# A nanobody against a putative gammaproteobacterial acetyltransferase

The target was a putative acetyltransferase from Gammaproteobacteria, possibly one domain of a larger protein. The binder was a nanobody of 117 residues.

Target sequence: MVISIRRSQHEEGEELVAIWCRSVDATHDFLSAEYRAELEELVRSFLPEAPLWVAVNERDQPVGFMLLSGQHMDALFIDPDVRGCGVGRMLVEHALSMAPELTTNVNEQNEQAVGFYKKVGFKVTDALRWTIWGNRIRC

Starting nanobody: QVQLQESGGGLVQAGGSLRLSCKASGIPLGFYLNTWYRQAPGKERELVALIDFHGNTKTVDSVKGRFTISRDNVQNTVYLEMNNLKPEDTAVYYCNAFNPLNGYNYWGQGTQVTVSS

Co-folded model of the target and the binder:
């Protein structure tokens, strides 16, 4: 598989939501069904407008994405069907080509994400990370 | 690094008005769910108002019609306009930015609002 990285397009919103859903459903079994549904609604409203970097296959189809705010990596998601193919590392390397250092915050309950960031070279801080996964978003 | 800084709190007479500000650095607030919370002494932190990615807002019933949340994406600042303040509005007010993709919350340090009768 040959992967290239480009900016997202508004029309890709549903494809990116699908990647997010599949990734979260594969790694976030600690979420209640109600909270998971609330997150999906928020994500669906957000992703079409978000300024993402997208990893695409030879057919220009998204297989992963990341959100960067300067040197801060807000999110990194890989389609589970292509996990282990180096897509996540390629996205991180793309981000590092634009900034000499990266930071990120990861919910400690997402052990896969923590393991991935350590494997690609992020240093874990000793500070406890707050999670909102158990908190309701609704008023 | 990511920082949220609240300002605009203070002492005010009942019936008065204040505008709180939450200025962010390190993240563009418009890509986050932005929420004001408050916490009175001995009580739990409670949601007051929120504004979503499209500018849609919600407020809790106890402040409906009195408080208005807004966002200025150029200044990267979220506001809470508080009118007709009551002693029960006395609390530390916190700004929150929530990233739904990773579930992470960014919090400010809080600003004190004190409403005297």
């Amino acid at each position: 598989m040959v992967i290239s990285i480009r900016r997202s397009q508004h029309e890709e919103g549903e494809e990116l939501v699908a990647i997010w859903c599949r990734s979260v459903d594969a790694t976030h079994d600690f979420l209640s069904a109600e909270y998971r549904a609330e997150l999906e609604e928020l994500v669906r409203s957000f992703l079409p407008e978000a300024p993402l970097w997208v990893a695409v296959n030879e057919r220009d189809q998204p297989v992963g994405f990341m959100l960067l705010s300067g040197q801060h990596m807000d999110a990194l998601f890989i389609d589970p069907d292509v996990r282990g193919c180096g897509v996540g590392r390629m996205l991180v390397e793309h981000a590092l080509s634009m900034a000499p250092e990266l930071t990120t915050n990861v919910n400690e309950q997402n052990e896969q994400a923590v393991g991935f960031y350590k494997k690609v070279g992020f240093k874990v801080t000793d500070a406890l990370r707050w999670t909102i996964w158990g908190n309701r978003i609704r008023c | 690094q990511v920082q949220l800084q609240e300002s605009g709190g203070g002492l005010v007479q009942a019936g008065g008005s204040l505008r709180l500000s939450c200025k962010a650095s390190g993240i563009p607030l418009g890509f986050y769910l932005n929420t004001w919370y408050r916490q009175a002494p001995g009580k739990e932190r409670e949601l007051v108002a929120l504004i979503d990615f499209h500018g849609n807002t919600k407020t809790v019933d106890s402040v409906k019609g009195r408080f208005t949340i807004s966002r200025d994406n150029v200044q990267n600042t979220v506001y809470l306009e508080m009118n007709n303040l009551k002693p029960e509005d006395t609390a530390v007010y916190y700004c929150n930015a929530f990233n739904p993709l990773n579930g992470y919350n960014y919090w400010g340090q809080g600003t004190q609002v004190t409403v005297s009768s």

Residues are numbered sequentially along each chain, not by an antibody scheme. Every structure and binding effect described here is a computational prediction, not a measurement.

The site combined a largely hydrophobic helical surface, including target W20, L39, L42, V43, F46 and L47, with strands carrying target S69, D74, A75, F77 and N105. The starting nanobody laid CDR3 across both, with CDR1 and CDR2 alongside. Each round made one change to the baseline, the best design up to that point.

## Around the target's D74

Round 1 tried N102Y in CDR3, where the asparagine had hydrogen-bonded to the backbone of target D74. With this change, the prediction was looser binding. The tyrosine packed against target D74, A75 and F77 and hydrogen-bonded to target Y117 and the L76 backbone, but the original bond was gone, as was the contact of binder V2 with target H72. A small amide probably suited this spot better than a ring, despite the ring's extra contacts.

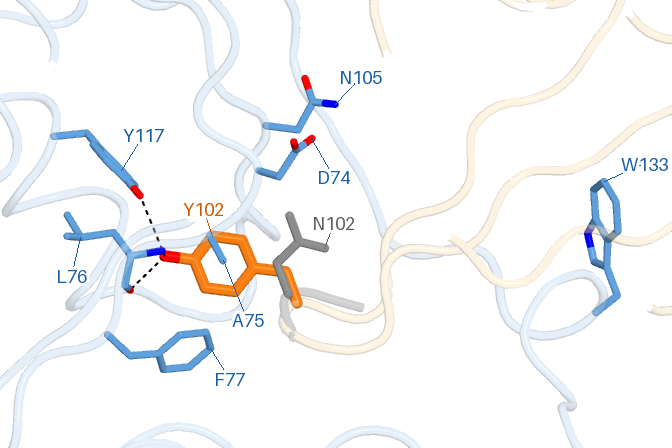
N102Y, with the old side chain gray, the new one orange, and target residues including D74, A75, L76, F77 and Y117 blue. Here and below, any dashes link polar atoms that lie close in one sampled model; the discussion ignores those that don't recur across predictions.

Round 2 made Y32W in CDR1, replacing a tyrosine that hydrogen-bonded to target D74. When it was applied, predicted binding stayed about the same, and the tyrosine was kept. The tryptophan packed on target L67 and D74 without the hydrogen bond. Binder L33 picked up target I137, while binder L101 lost target F77. Broader aromatic packing may have offset the losses.

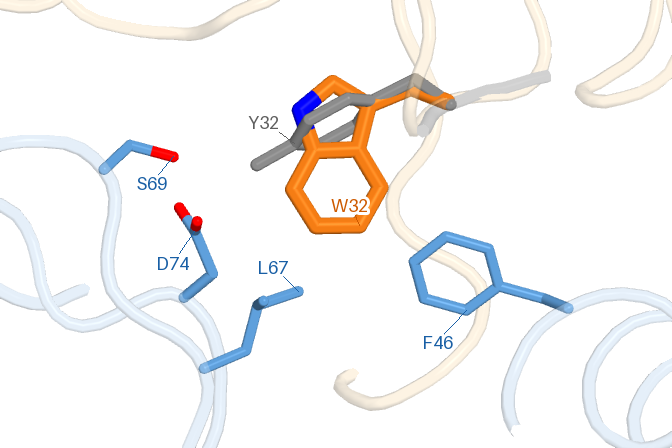
Y32W beside target F46, L67, S69 and D74.

Round 3 tested Y104R in CDR3, where the tyrosine both packed on and hydrogen-bonded to target N105. Against the target, this variant was predicted to perform better, and it became the baseline. The arginine still lay on N105, bonded to its backbone and formed a salt bridge with target D74. Binder N99 and Y106 also gained hydrogen bonds to D74, and binder H54 gained one to target S45. A long, positive side chain plausibly complemented the acidic patch and helped organize its neighbors.

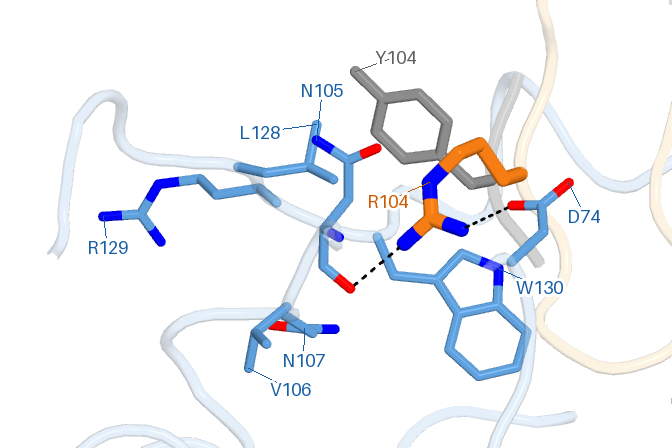
Y104R near target D74, N105, V106 and N107.

## The helical surface

Round 4 introduced L101N. The CDR3 leucine sat among target V43, F46, L47, A75 and F77, with its backbone hydrogen-bonded to target W20. The nanobody bearing this change was predicted to stick far worse than the baseline. No reliable pose emerged, so there were no new contacts to read. Asparagine is close to leucine in shape, which suggests that the trouble was putting a polar amide into a greasy pocket.

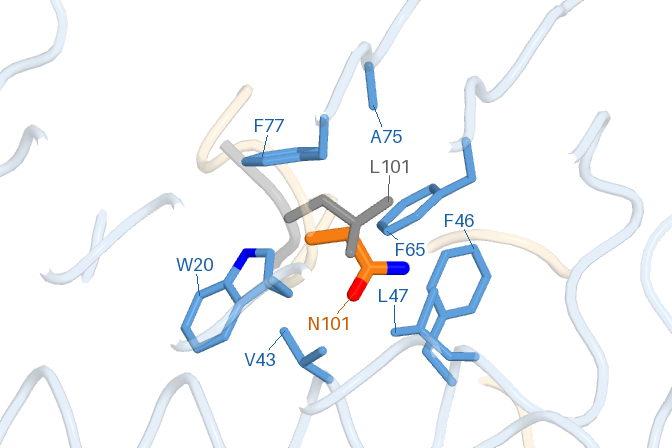
L101N, overlaid on the earlier design's pose, among target W20, V43, F46, L47, A75 and F77.

Round 5 made F98Y, at a CDR3 phenylalanine that rested on target L39 and N135 in this baseline. Adding the hydroxyl gave looser predicted binding. The tyrosine hydrogen-bonded to target Y35 but no longer made the old packing contacts, while binder P100 gained target F46. The polar bond apparently did not repay the lost packing.

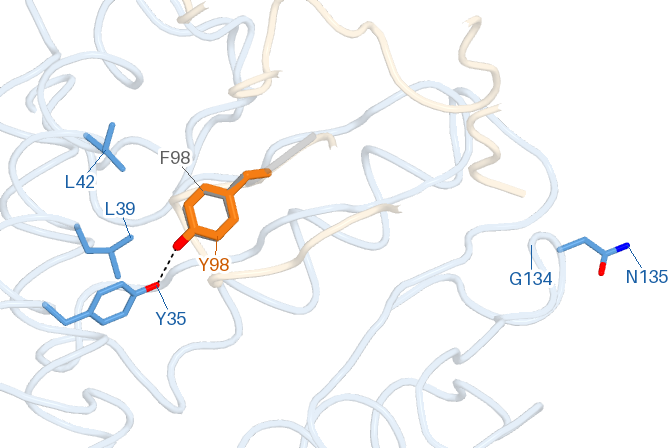
F98Y with target Y35, L39, L42 and N135.

Round 6 moved to CDR2 with F53D, replacing a ring that lay against target L42 and F46. With it in place, the modelled association weakened. The aspartate only grazed target S45 and F46, although binder P100 again reached F46. A short, charged side chain was probably poor cover for this hydrophobic stretch of helix.

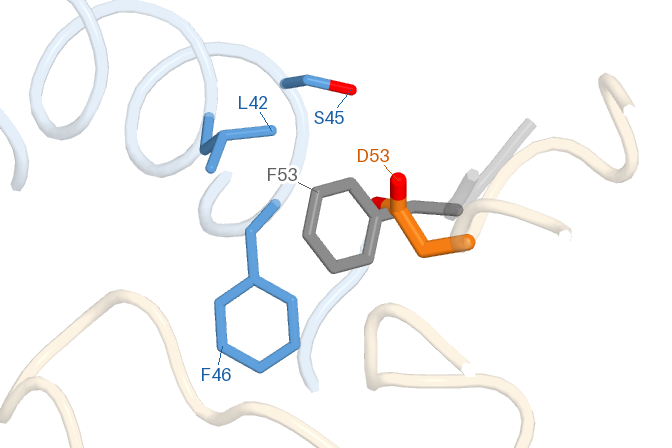
F53D facing target L42, S45 and F46.

Round 7 tried P100Y, at the CDR3 proline nestled against target L42 and V43. The variant was predicted to perform far worse than the baseline. The tyrosine packed on target L42 and F46 instead, and the pose moved. Binder H54 lost its hydrogen bonds to target S45, and binder N99 its bond to the D74 side chain. Binder Q1 reached target R129 and binder L101 reached target L67, but the ring seemed too bulky for the original arrangement.

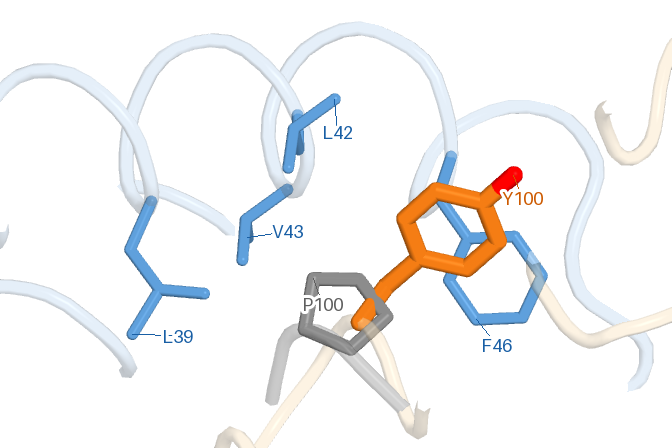
P100Y against target L39, L42, V43 and F46.

Round 8 replaced the same proline, on target L42 and V43, through P100L. This nanobody was expected to hold the target far less well than the baseline. The leucine also traded V43 for F46. Binder F31 gained target L67, but binder N99 and Y106 lost their bonds to the side chain of target D74. Hydrophobicity alone was evidently insufficient; proline's compactness and constrained backbone probably set the shape of the loop.

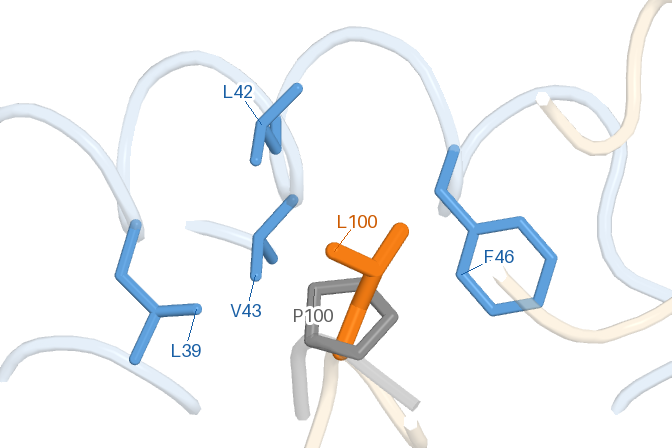
P100L against target L39, L42, V43 and F46.

Round 9 made L101V, shortening the leucine in the pocket lined by target V43, F46, L47, A75 and F77. The calculation pointed to looser binding. Valine kept the backbone bond to target W20 but missed A75, and the nanobody shifted. Binder N99 lost its bonds to target D74, and binder Y32 stopped packing there. The shorter side chain may have underfilled the pocket and drawn the loop out of register.

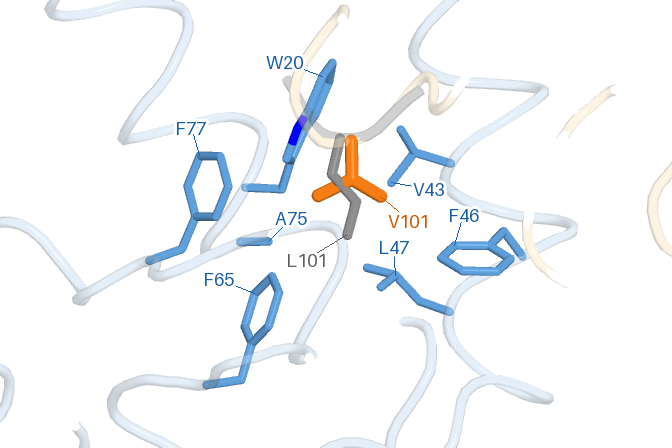
L101V among target W20, V43, F46, L47, A75 and F77.

Round 10 tested L101I, exchanging that pocket-bound leucine for its isomer. Once it was applied, predicted binding weakened greatly. Isoleucine retained the bond to target W20 but missed target V43, and the same D74 contacts disappeared as with valine. Both residues branch next to the backbone, so the pocket seemed to require leucine's shape as well as its hydrophobicity. The contacts did not explain why isoleucine fared worse than valine.

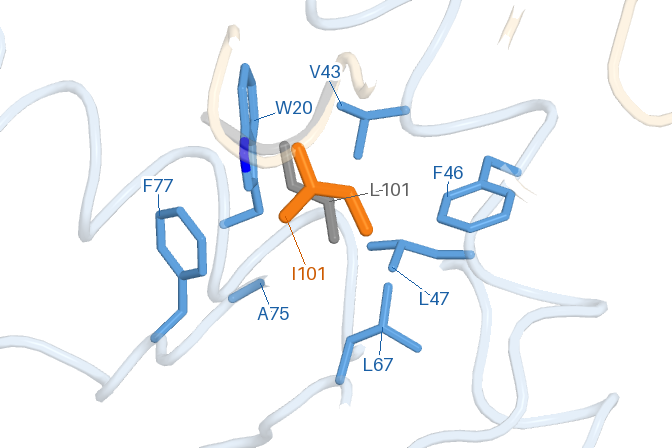
L101I among target W20, V43, F46, L47, A75 and F77.

## CDR1 and the strands

Round 11 introduced I27H, where the isoleucine only brushed target S69 and D74. The variant was computed to perform worse than the baseline. Histidine packed on and hydrogen-bonded to S69, and binder P100 and L101 gained some packing. However, binder Y32 lost its hold on target D74, and binder N99 lost its bond to that residue's backbone. The new contact probably came at the expense of more valuable ones nearby.

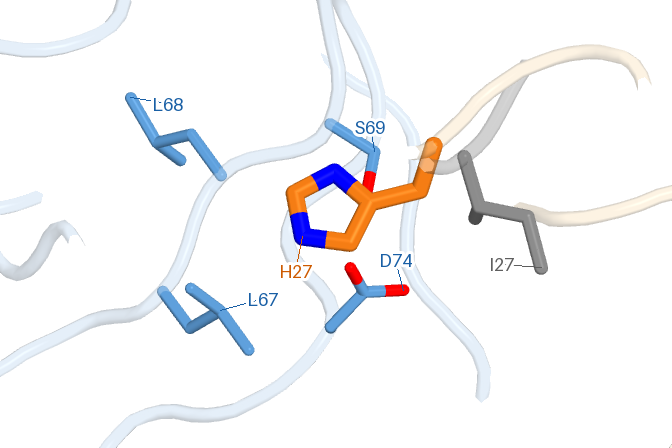
I27H near target L67, L68, S69 and D74.

Round 12 made G26A, at a glycine that scarcely met target S69. The nanobody bearing it was predicted to stick about as well as the baseline, and the change was not kept. Alanine was just as marginal to the interface, so its methyl presumably had little to act on.

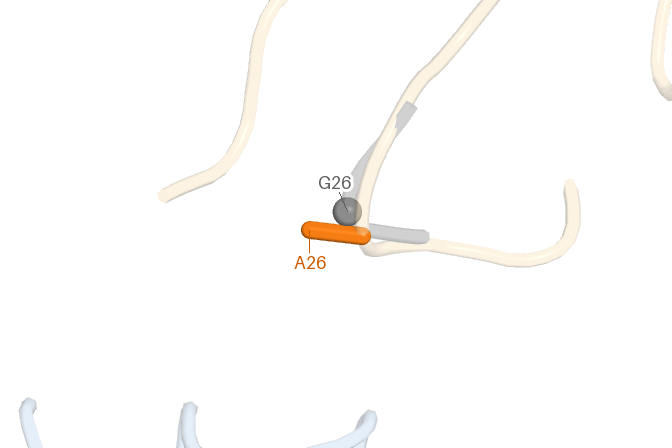
G26A, with no target residue close enough to be drawn.

Round 13 tried Y32L, removing the tyrosine that packed on and hydrogen-bonded to target D74. What followed was far looser predicted binding. The leucine found no stable contact and the pose changed. Binder N99 let go of D74 and binder L101 of target F77, although binder P100 gained target F46. Leucine probably lacked the reach and flat face that tyrosine and tryptophan both offered.

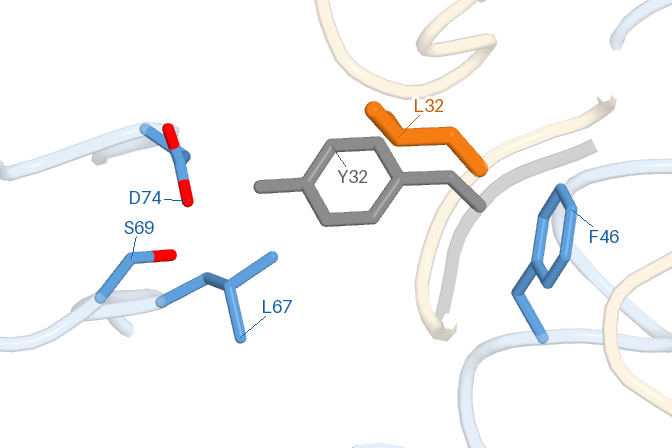
Y32L beside target F46, L67, S69 and D74.

Round 14 replaced that same partner of target D74 through Y32K. On applying it, the modelled interaction weakened. Lysine formed a salt bridge with D74, and binder P28, F53 and P100 gained packing. But binder H54 lost its bonds to target S45, and binder N99 its bond to the D74 side chain. Charge pairing seemed to replace only part of what an aromatic ring supplied.

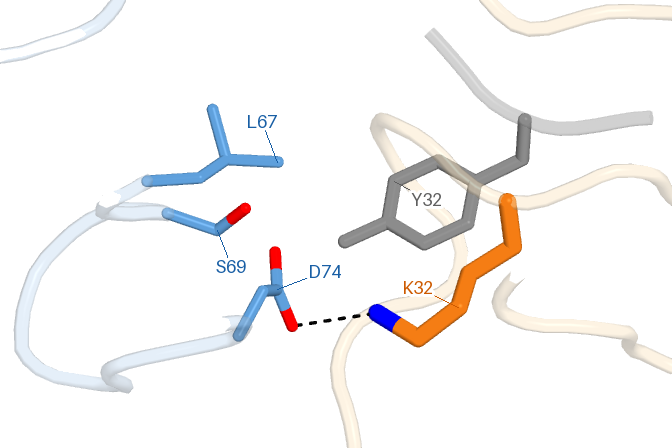
Y32K near target L67, S69 and D74.

## The flank of CDR3

Round 15 tested G103A, at a glycine with no consistent target contact. This variant was predicted to outperform the baseline and was carried forward with Y104R. The new methyl packed on target Y35 and L39, and the pose adjusted. Binder I27 and Y32 engaged target S69, and binder P100 gained target F46 as binder F31 lost it. Alanine likely filled a small hydrophobic gap and may also have stiffened the loop.

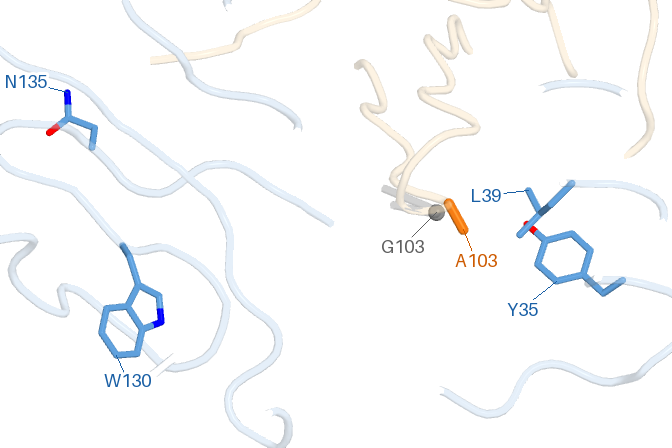
G103A with target Y35, L39, W130 and N135.

Round 16 made the reversion R104Y. In the adjusted pose, the arginine packed on target N105 but no longer showed its salt bridge. The nanobody with tyrosine restored was predicted to stick worse than the baseline. Tyrosine also packed on N105, but binder I27 and Y32 lost target S69, and Y32 stopped packing on target D74. Arginine's advantage therefore seemed not to depend on a fixed salt bridge; its flexibility or longer-range attraction may have mattered.

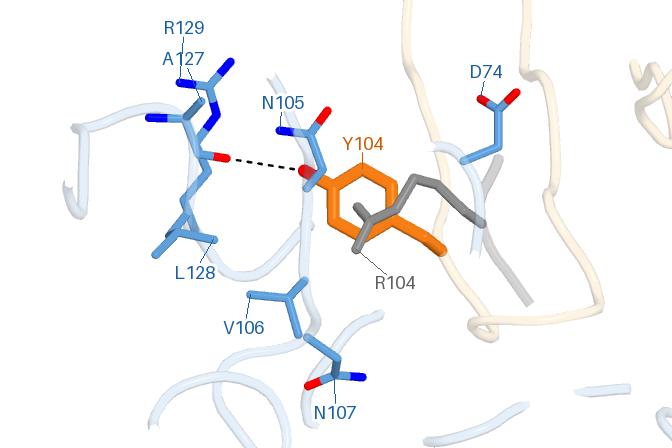
R104Y near target D74, N105, V106 and N107.

## CDR1 beside the target's S69

Round 17 introduced P28Y, at a proline resting on target S69. The prediction was tighter binding, and this became the baseline. Tyrosine kept the packing, bonded to S69 through its backbone and hydrogen-bonded to the backbone of target G70. Binder F31 gained target F46 and L67, while binder I27 and Y32 released S69 and binder N99 lost its bond to the D74 side chain. Replacing proline freed a backbone NH, which, with the larger ring, probably seated CDR1 better.

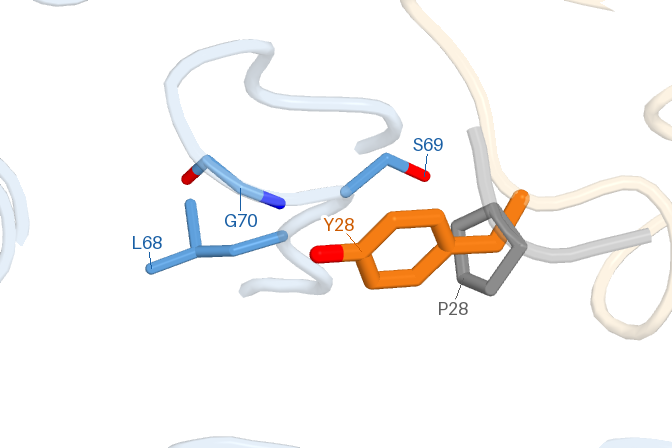
P28Y beside target L68, S69 and G70.

Round 18 made F31N, replacing a ring that packed on target F46, P51 and L67. Predicted binding held roughly steady, so the phenylalanine stayed. Asparagine kept L67 and hydrogen-bonded to target S69, D74 and the L68 backbone, while binder Y28 gained packing on target G70. At this border between hydrophobic and polar surface, the two chemistries appeared to be of similar value.

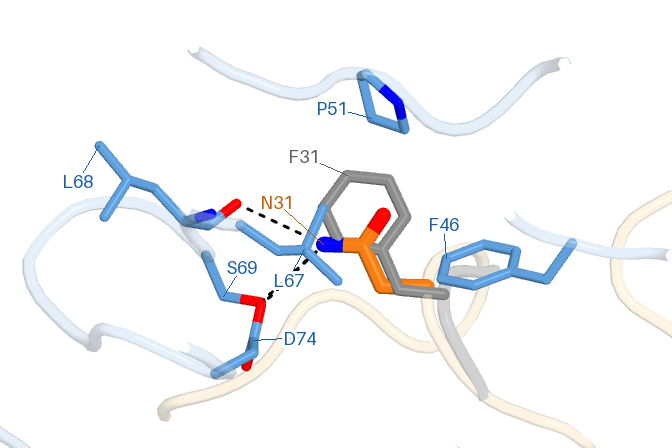
F31N among target F46, P51, L67, L68, S69 and D74.

## What the target wants from a binder

The best design overall was P28Y+G103A+Y104R. It was predicted to bind far better than the starting nanobody, with a confidently modelled interface.

Final nanobody: QVQLQESGGGLVQAGGSLRLSCKASGIYLGFYLNTWYRQAPGKERELVALIDFHGNTKTVDSVKGRFTISRDNVQNTVYLEMNNLKPEDTAVYYCNAFNPLNARNYWGQGTQVTVSS

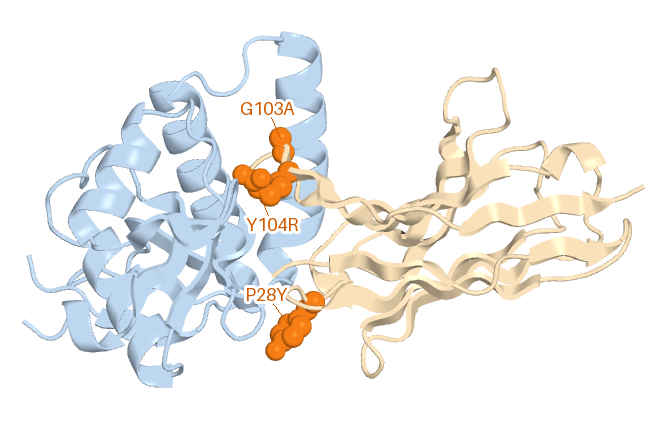
The whole final complex, with the target pale blue, the binder pale orange and the side chains that differ from the start as orange spheres.

The predictions favored a closely fitted hydrophobic core: binder L101 in the pocket beside target W20, binder P100 against target L42 and V43, and phenylalanines at binder 53 and 98 covering the helical surface. A small methyl at binder 103 suited the space by target Y35.

Along the strands, they favored binder N99 and N102 bonding to the backbone of target D74, an aromatic residue at binder 32, arginine at binder 104 by target N105, and tyrosine at binder 28 against target S69 and G70. Binder 26 tolerated alanine, and binder 31 accepted either phenylalanine or asparagine.

They disfavored polar or beta-branched residues at binder 101, larger residues at 100 and 102, added polarity at 53 and 98, histidine at 27 and non-aromatic replacements at 32. A new hydrogen bond or salt bridge was not enough in itself, particularly when it cost hydrophobic packing or the backbone bonds to target D74.